Target, osmotically inducible protein Y from Pseudomonadota: MKWDTAIPSDAVKAKVEKGWVTLTGEVDWHYQQDATAYDVRGLWGVVGVSNEITIKPRPNTSKIRDDIIVALDRSWFDPATINVTAQGGKVKLTGNVKSWYERDEATAAAWAAAGTTNVENDIAVI

Starting antibody Fv: VH: QVQLVQSGAEVKKPGASVKVSCKAFGYNFTYYHIHWVRQAPGQGLEWVGWILPMSGLTNYAQKFQGRVTMTRDTSISTAYMELSRLRSDDTAVYYCARLDYYTGGFDIWGQGTMVTVSS VL: DIQMTQSPSSVSASVGDRVTIACRASESIRNKFNWYQQRPGKAPQLLIYAASNLHSGVPSRFSGSGSGTDFTLTINSLQPEDFATYYCQQISSPSSTFGGGTKLEIK

Co-folded model of the target and the binder:
């Protein structure tokens, strides 16, 4: 059997049962969660992947919220109409923007904050 | 290590197309703009456009509208810039750079890709 | 498009000098303004963001000031490694633009 990539570090475990791979562990970022699943899908004998890797929450919810507010203030649109709340890495965005581009930008800024584990985007496009 | 690694130098004839790649390491590729900036020999920086990998949304400088296409493959954390109908004044180093939301600046740059267009 | 007019286009200076570089935006961009340093043969590096904030690892001899339309980069006590080209940038619109650059050369 030929592996396309090595199984990653101590942060992630793989359990294999009849070609089904279950990934567990904790990583810092969503892209690491996705990349691990991608690497495993390329391996010989894999019939499916259950990606149960979690994203490590940051302990300071006011810092997550504040970082997102700073990021939104750096953007080219007026962030004053956006409200950000954060609880244990779960971020909720509400309010309104003028375009889908601005809505997508706000979602990306929220996910880029260290410790974000979930984003609920309830921003209306007006 | 956070870094952007670009594809190698290209030599093209006028009228051809070039596709430059930019692979991201060490951060969440999908949530940060990738901007493309070019620099002709002995000249300043010229902004070409950006892509947001999460959505695939793009914005191009007016000068390049209709000739540039920016794409990405999120499964391999790679952005692409394709420039078509090349002419000699497209000869430049092409950089990719990440927009950092916290600073509002391009905090990580690729090493640059030299594209030479010669007749 | 927001135009960024950078001056001077070049400066000759000696180690230890104080150098000031100016950049003007064609319309108000508040503090959506950055400075970059580019050494020969290298990619640009973020130097100052949001008009006045030093990026991580930038020596304190660099400072930025201004808001709205008029911005200034100051290098106090110029060092040999500071001989490079400096670019200003606006990020106030979805279409970013750079200034024309200022080449800082050894006198």
């Amino acid at each position: 059997m030929k592996w396309d990539t090595a199984i990653p570090s101590d942060a992630v475990k793989a359990k294999v049962e009849k070609g089904w791979v279950t990934l567990t562990g904790e990583v810092d970022w969503h892209y690491q969660q996705d990349a691990t699943a991608y690497d495993v899908r390329g391996l010989w004998g894999v019939v499916g992947v259950s990606n149960e890797i979690t994203i490590k929450p940051r302990p300071n919810t006011s810092k997550i919220r504040d970082d997102i507010i700073v990021a939104l203030d750096r953007s080219w649109f007026d962030p004053a109409t956006i409200n950000v709340t954060a609880q244990g890495g779960k971020v909720k965005l509400t309010g309104n923007v003028k375009s889908w581009y601005e809505r997508d930008e706000a979602t990306a800024a929220a996910w880029a904050a260290a410790g974000t584990t979930n984003v609920e985007n309830d921003i209306a496009v007006i | 290590q956070v870094q952007l690694v670009q594809s190698g130098a290209e030599v093209k004839k006028p009228g051809a197309s070039v596709k430059v790649s930019c692979k991201a390491f060490g951060y969440n590729f999908t949530y940060y703009h990738i901007h493309w900036v070019r620099q002709a020999p002995g000249q300043g920086l010229e902004w070409v456009g950006w892509i947001l990998p999460m959505s695939g949304l793009t914005n191009y400088a007016q000068k390049f509208q209709g000739r540039v296409t920016m794409t990405r493959d999120t499964s391999i954390s790679t952005a692409y810039m394709e420039l078509s109908r090349l002419r000699s004044d497209d000869t430049a180093v092409y950089y990719c750079a990440r927009l950092d939301y916290y600073t509002g600046g391009f905090d990580i740059w690729g090493q640059g890709t030299m594209v030479t267009v010669s007749s | 498009d927001i135009q960024m007019t950078q001056s001077p286009s070049s400066v000759s200076a000696s180690v230890g000098d104080r150098v000031t570089i100016a950049c003007r935006a064609s319309e108000s961009i508040r503090n959506k303004f950055n400075w970059y340093q580019q050494r020969p043969g290298k990619a640009p590096q973020l130097l100052i963001y949001a008009a006045s904030n030093l990026h991580s690892g930038v020596p304190s001899r660099f400072s930025g000031s201004g808001s709205g339309t008029d911005f200034t980069l100051t290098i106090n006590s110029l060092q040999p490694e500071d001989f490079a080209t400096y670019y200003c940038q606006q990020i106030s619109s979805p279409s970013s633009t750079f200034g024309g650059g200022t080449k800082l050369e050894i006198k």

The site was mostly helical, spanning target D67 to R74 and W100 to A112, with loop residues S75, W76 and A113 at the helix ends. The heavy chain made most of the contacts, while the light chain met target D73 to W76. Numbering is sequential along each chain, and antibody residues are marked heavy or light. All structures and outcomes here were predicted by a model, and none was tested experimentally. The starting design was the first baseline.

Round 1 tested heavy Y31F, and predicted binding was about as strong as in the baseline. The CDR-H1 tyrosine had rested against target H30, A108 and W111. Phenylalanine kept the latter two, suggesting that the ring sufficed and that the hydroxyl and the target H30 contact added little.

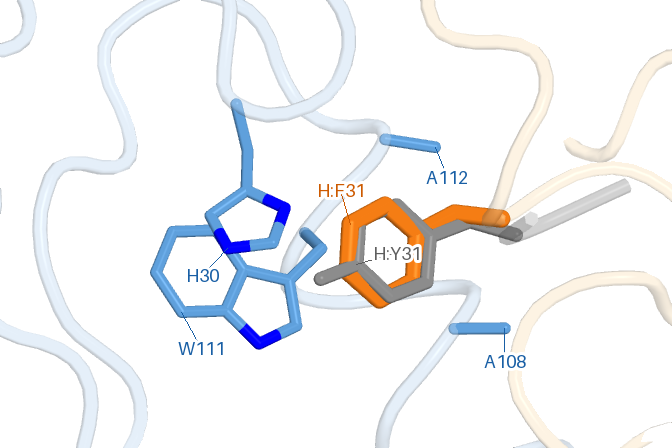
Heavy Y31F, with the old side chain in gray, the new one in orange and target H30, A108, W111 and A112 in blue. Dashes in these pictures mark polar contacts in a single prediction; the text counts only contacts that most of the models share.

In round 2, the binder with light S92N roughly matched the baseline in predicted affinity. Both residues only grazed target W76 from CDR-L3. The amide gained nothing, and some contacts elsewhere dropped out, including the hydrogen bond from light K32 to the target S75 backbone. Neither this mutation nor the previous one was kept.

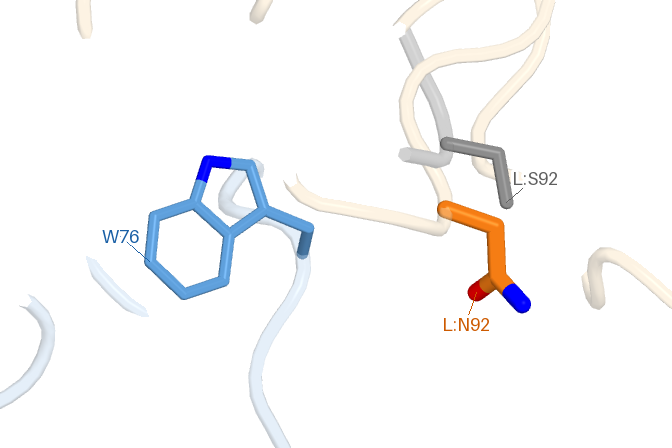
Light S92N beside target W76.

When heavy S55I was made in round 3, computed affinity slipped. The CDR-H2 serine had sat at the edge of target D104, and the variant could not be placed reliably. A branched, nonpolar side chain probably suited the neighborhood of that carboxylate less well than a small hydroxyl did.

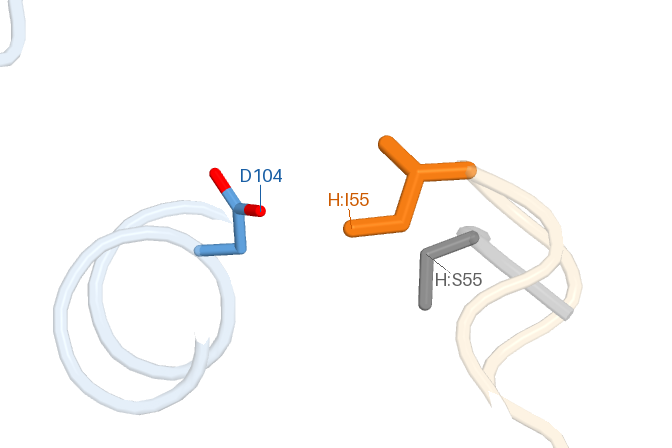
Heavy S55I beside target D104.

In the heavy Y102F variant of round 4, modelled binding was about level with the baseline. This CDR-H3 residue kept its backbone hydrogen bond to target R74, while its ring traded target V70 for D67, A71 and A112. Elsewhere, heavy H33 stopped packing against target E105, and heavy I76 left target Y38. The hydroxyl appeared dispensable, but the baseline stayed unchanged.

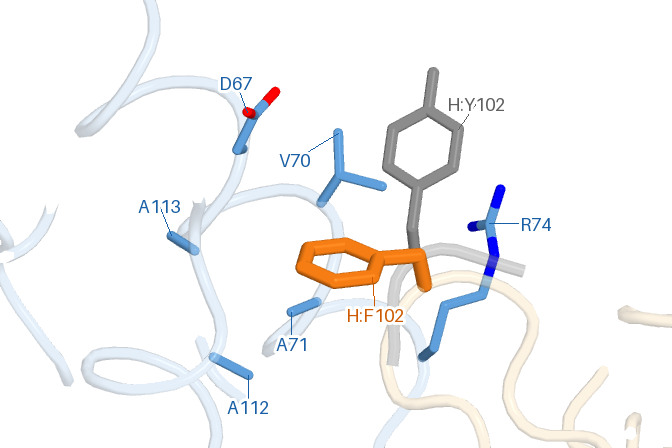
Heavy Y102F among target D67, V70, A71, R74 and A112.

In round 5, the binder with light P94E was predicted to underperform the baseline. The CDR-L3 proline had lain against target W76, and no dependable pose emerged with glutamate. A flexible, charged residue was plausibly a poor substitute for a rigid, nonpolar ring next to an indole.

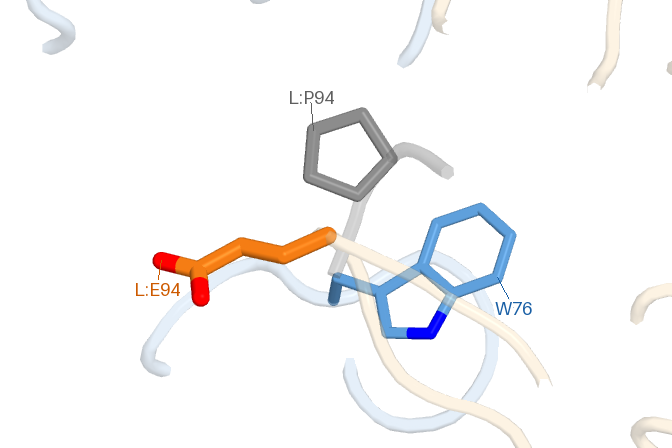
Light P94E beside target W76.

With heavy H33K/Y101I in round 6, expected affinity fell. Heavy H33 in CDR-H1 had hydrogen-bonded to target E105, and heavy Y101 in CDR-H3 had covered target A71, E105, A108, A109 and A112. Isoleucine may have been too small for that alanine-rich surface, but the variant's pose was uncertain and the two effects could not be separated.

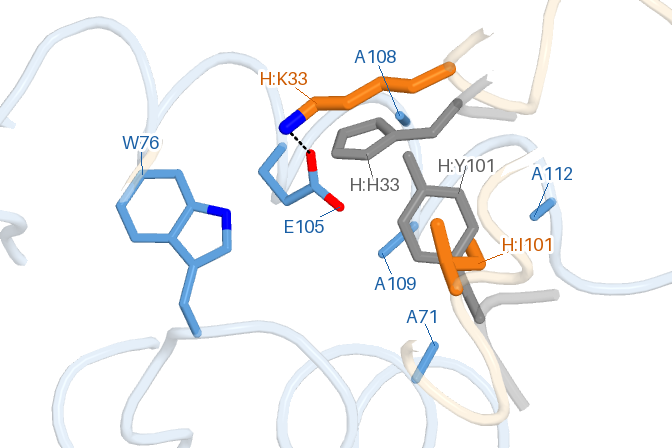
Heavy H33K/Y101I with target A71, W76, E105, A108, A109 and A112.

Round 7 tested heavy M54N/T58W in CDR-H2, and predicted binding was weaker than in the baseline. The methionine had stretched across target D104, T107 and A108, whereas the threonine hardly reached target Y101. The model gave no trustworthy placement for the variant. Lost nonpolar packing, added bulk or both could have been responsible.

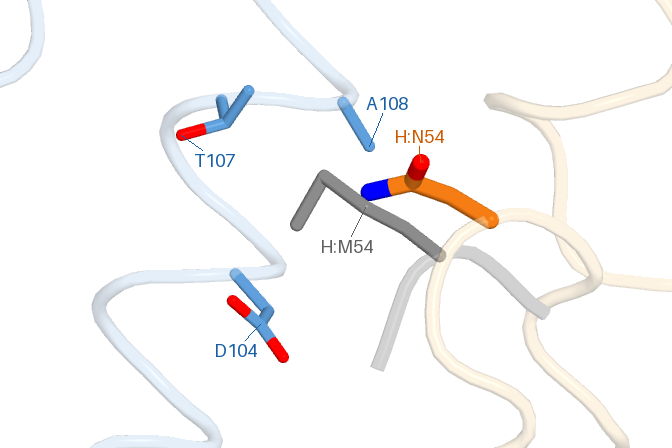
Heavy M54N with target D104, T107 and A108.

In round 8, the binder with heavy Y102W was predicted to outbind the baseline by a wide margin. Tryptophan retained the target V70 contact and the backbone hydrogen bond to target R74. It also reached target A71, A112 and A113 and hydrogen-bonded to the backbone of target D67. The larger ring apparently bridged the helices while supplying an NH donor that phenylalanine lacked. CDR-H1 gave up contacts with target Y31 and A108, yet this became the baseline.

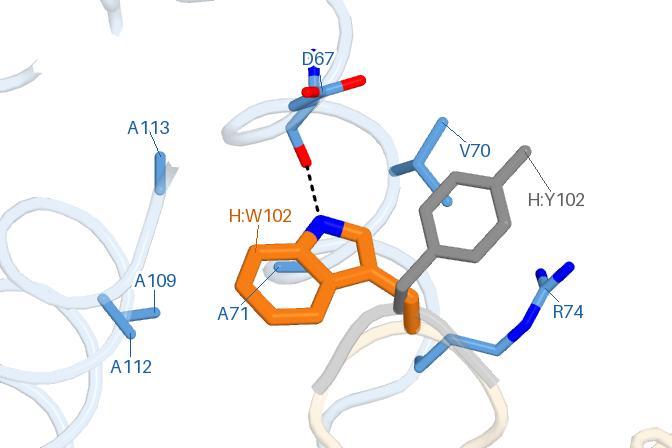
Heavy Y102W among target D67, V70, A71, R74, A112 and A113.

When light I91L/S92A was added in round 9, computed affinity climbed. Both CDR-L3 positions only brushed target W76 before and after, and light residue 91 lost a faint touch on target R74. New packing appeared elsewhere, between heavy H33 and target E105 and between light P94 and target Y101. The benefit may therefore have been indirect, and neither mutation could be credited alone. Both were carried forward.

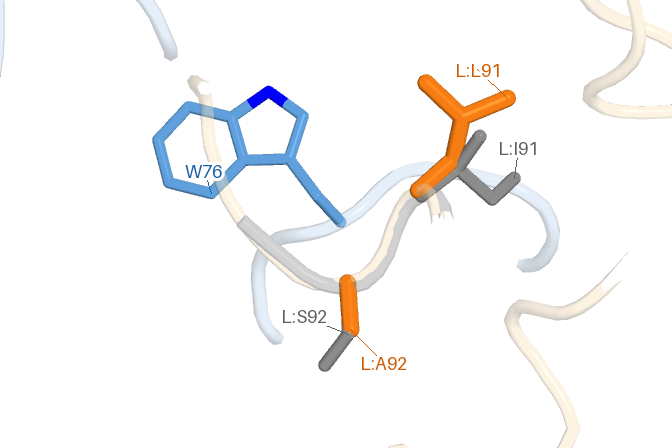
Light I91L/S92A near target W76, with the old binder laid onto the new pose.

In the heavy T103N variant of round 10, modelled binding was far weaker than in the baseline. Either residue made only marginal contact with target R74 from CDR-H3, although heavy H33 shifted its packing from target E105 to W76. These contacts did not readily explain so large a loss.

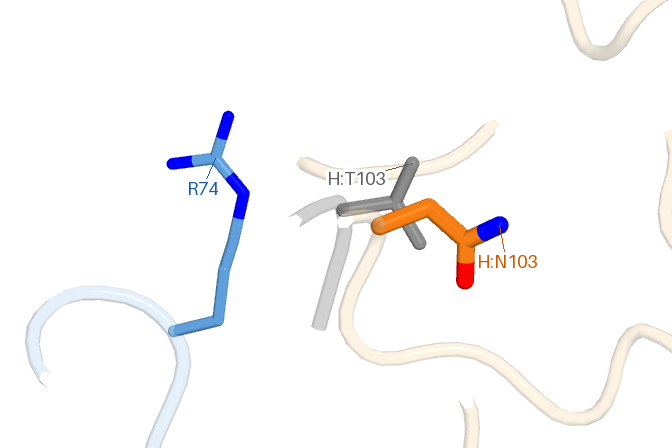
Heavy T103N beside target R74.

In round 11, the binder with heavy L57W was predicted to roughly match the baseline. The CDR-H2 leucine had leaned on target Y101, and tryptophan added target W100 and D104, hydrogen-bonding to the latter. However, heavy L52 lost its packing on target D104, heavy S55 lost its hydrogen bond to that residue, and heavy M54 left target T107. Gains and losses seemed to cancel, and leucine stayed.

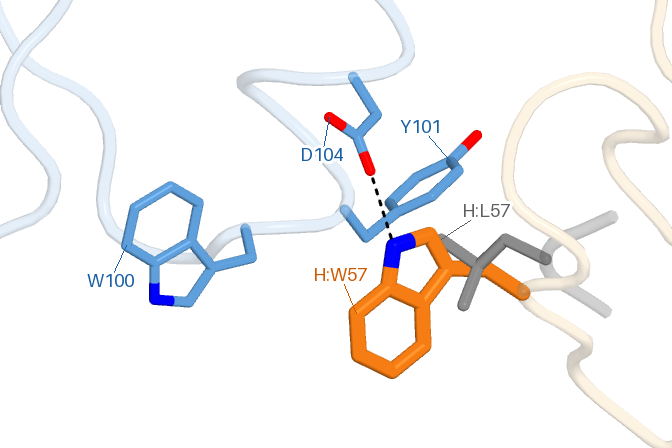
Heavy L57W with target W100, Y101 and D104.

With heavy G104K in round 12, expected affinity dropped sharply. The CDR-H3 glycine had scarcely met target R74, whereas lysine pressed against target R74 and S75 and formed a salt bridge with target E105. Among other shifts, heavy W102 lost its hydrogen bond to the target D67 backbone, and heavy Y31 left target A112. Fitting in the long side chain probably cost more than the salt bridge returned.

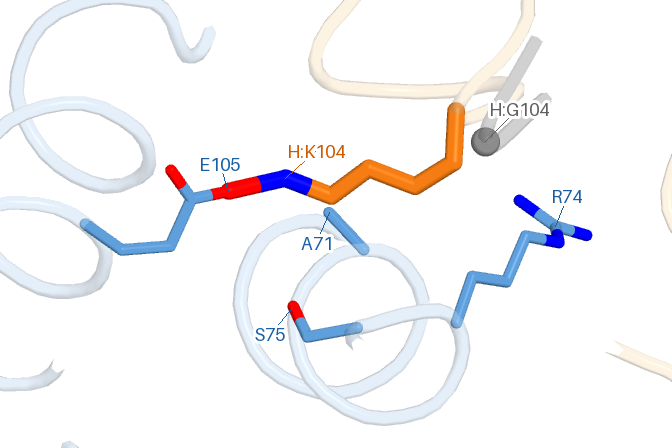
Heavy G104K among target A71, R74, S75 and E105.

Round 13 tested light K32D, and predicted binding was much weaker than in the baseline. The CDR-L1 lysine had hydrogen-bonded to the backbone of target D73 and S75, and the variant had no well-defined pose. Aspartate, short and negatively charged, presumably could neither reach those carbonyls nor donate to them.

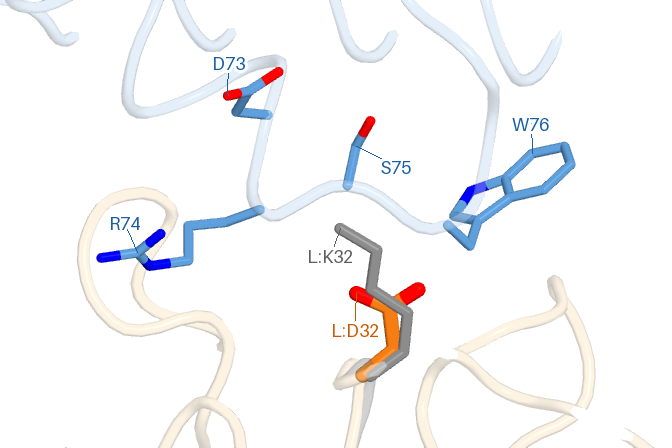
Light K32D near target D73, R74, S75 and W76, with the variant laid onto the earlier design's pose.

In round 14, the binder with heavy H33Y outbound the baseline in the prediction. Tyrosine sat against target E105 as histidine had, while heavy Y101 lost its own contact with that glutamate. The larger ring may have filled the space better, though the contacts left the reason open. The mutation joined the baseline.

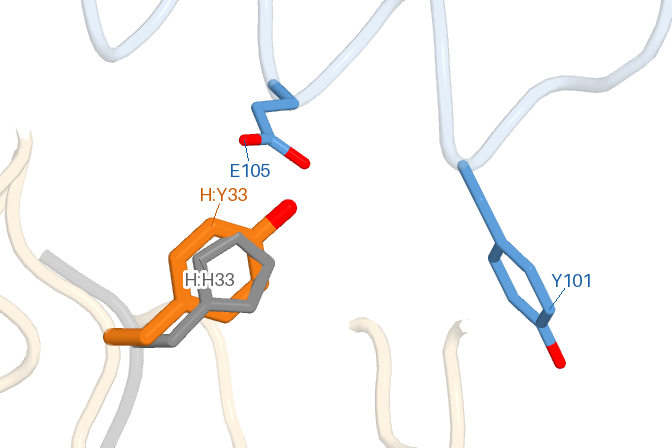
Heavy H33Y with target Y101 and E105.

When heavy W50Q/W102D was made in round 15, computed affinity fell steeply. Heavy W50 in CDR-H2 had rested on target Y101, and heavy W102 had spanned the two helices. With both indoles replaced by smaller polar groups, no reliable complex emerged. Losing heavy W102 was a likely contributor given round 8, but its share was not isolated.

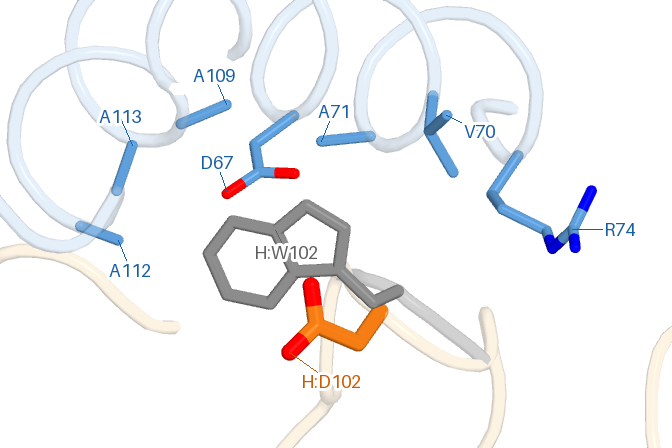
Heavy W102D among target D67, V70, A71, R74 and A112, with the variant laid onto the earlier design's pose.

The best design in the series carried heavy H33Y/Y102W and light I91L/S92A. It had a confidently modelled interface and was predicted to bind far better than the start.

Final Fv: VH: QVQLVQSGAEVKKPGASVKVSCKAFGYNFTYYYIHWVRQAPGQGLEWVGWILPMSGLTNYAQKFQGRVTMTRDTSISTAYMELSRLRSDDTAVYYCARLDYWTGGFDIWGQGTMVTVSS VL: DIQMTQSPSSVSASVGDRVTIACRASESIRNKFNWYQQRPGKAPQLLIYAASNLHSGVPSRFSGSGSGTDFTLTINSLQPEDFATYYCQQLASPSSTFGGGTKLEIK

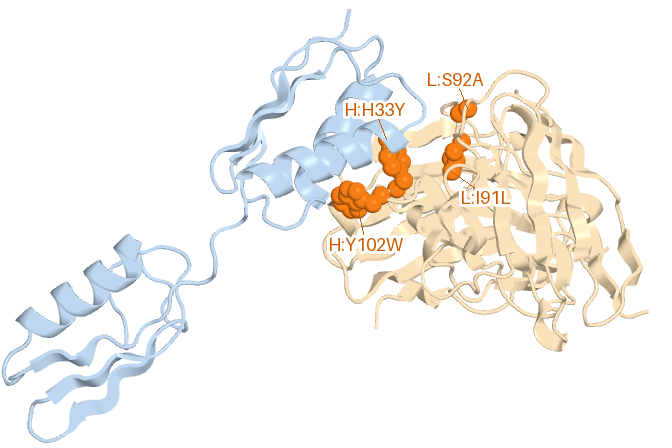
The final complex, with the target in pale blue, the binder in pale orange and side chains that differ from the start as orange spheres.

Overall, the predictions favored large aromatics on the target's alanine-rich helical surface: tyrosine at heavy 101 and especially tryptophan at heavy 102, which combined broad packing with a hydrogen bond to the target D67 backbone. They also favored tyrosine at heavy 33 against target E105, lysine at light 32 to donate to the backbone of target D73 and S75, and proline at light 94 against target W76, with the light L91/A92 pair nearby. In CDR-H2, the preferred design covered target Y101 to A108 with nonpolar heavy W50, L52, M54 and L57, and kept a small hydroxyl at heavy 55 for target D104.

Phenylalanine at heavy 31 and tryptophan at heavy 57 were tolerated without predicted benefit. The predictions disfavored acidic residues at light 32 or 94, isoleucine at heavy 55, asparagine at heavy 103, lysine at heavy 104, and paired mutations that stripped aromatic rings from the interface. Extra contacts, even a salt bridge, did not necessarily improve predicted binding when they came at the expense of existing ones.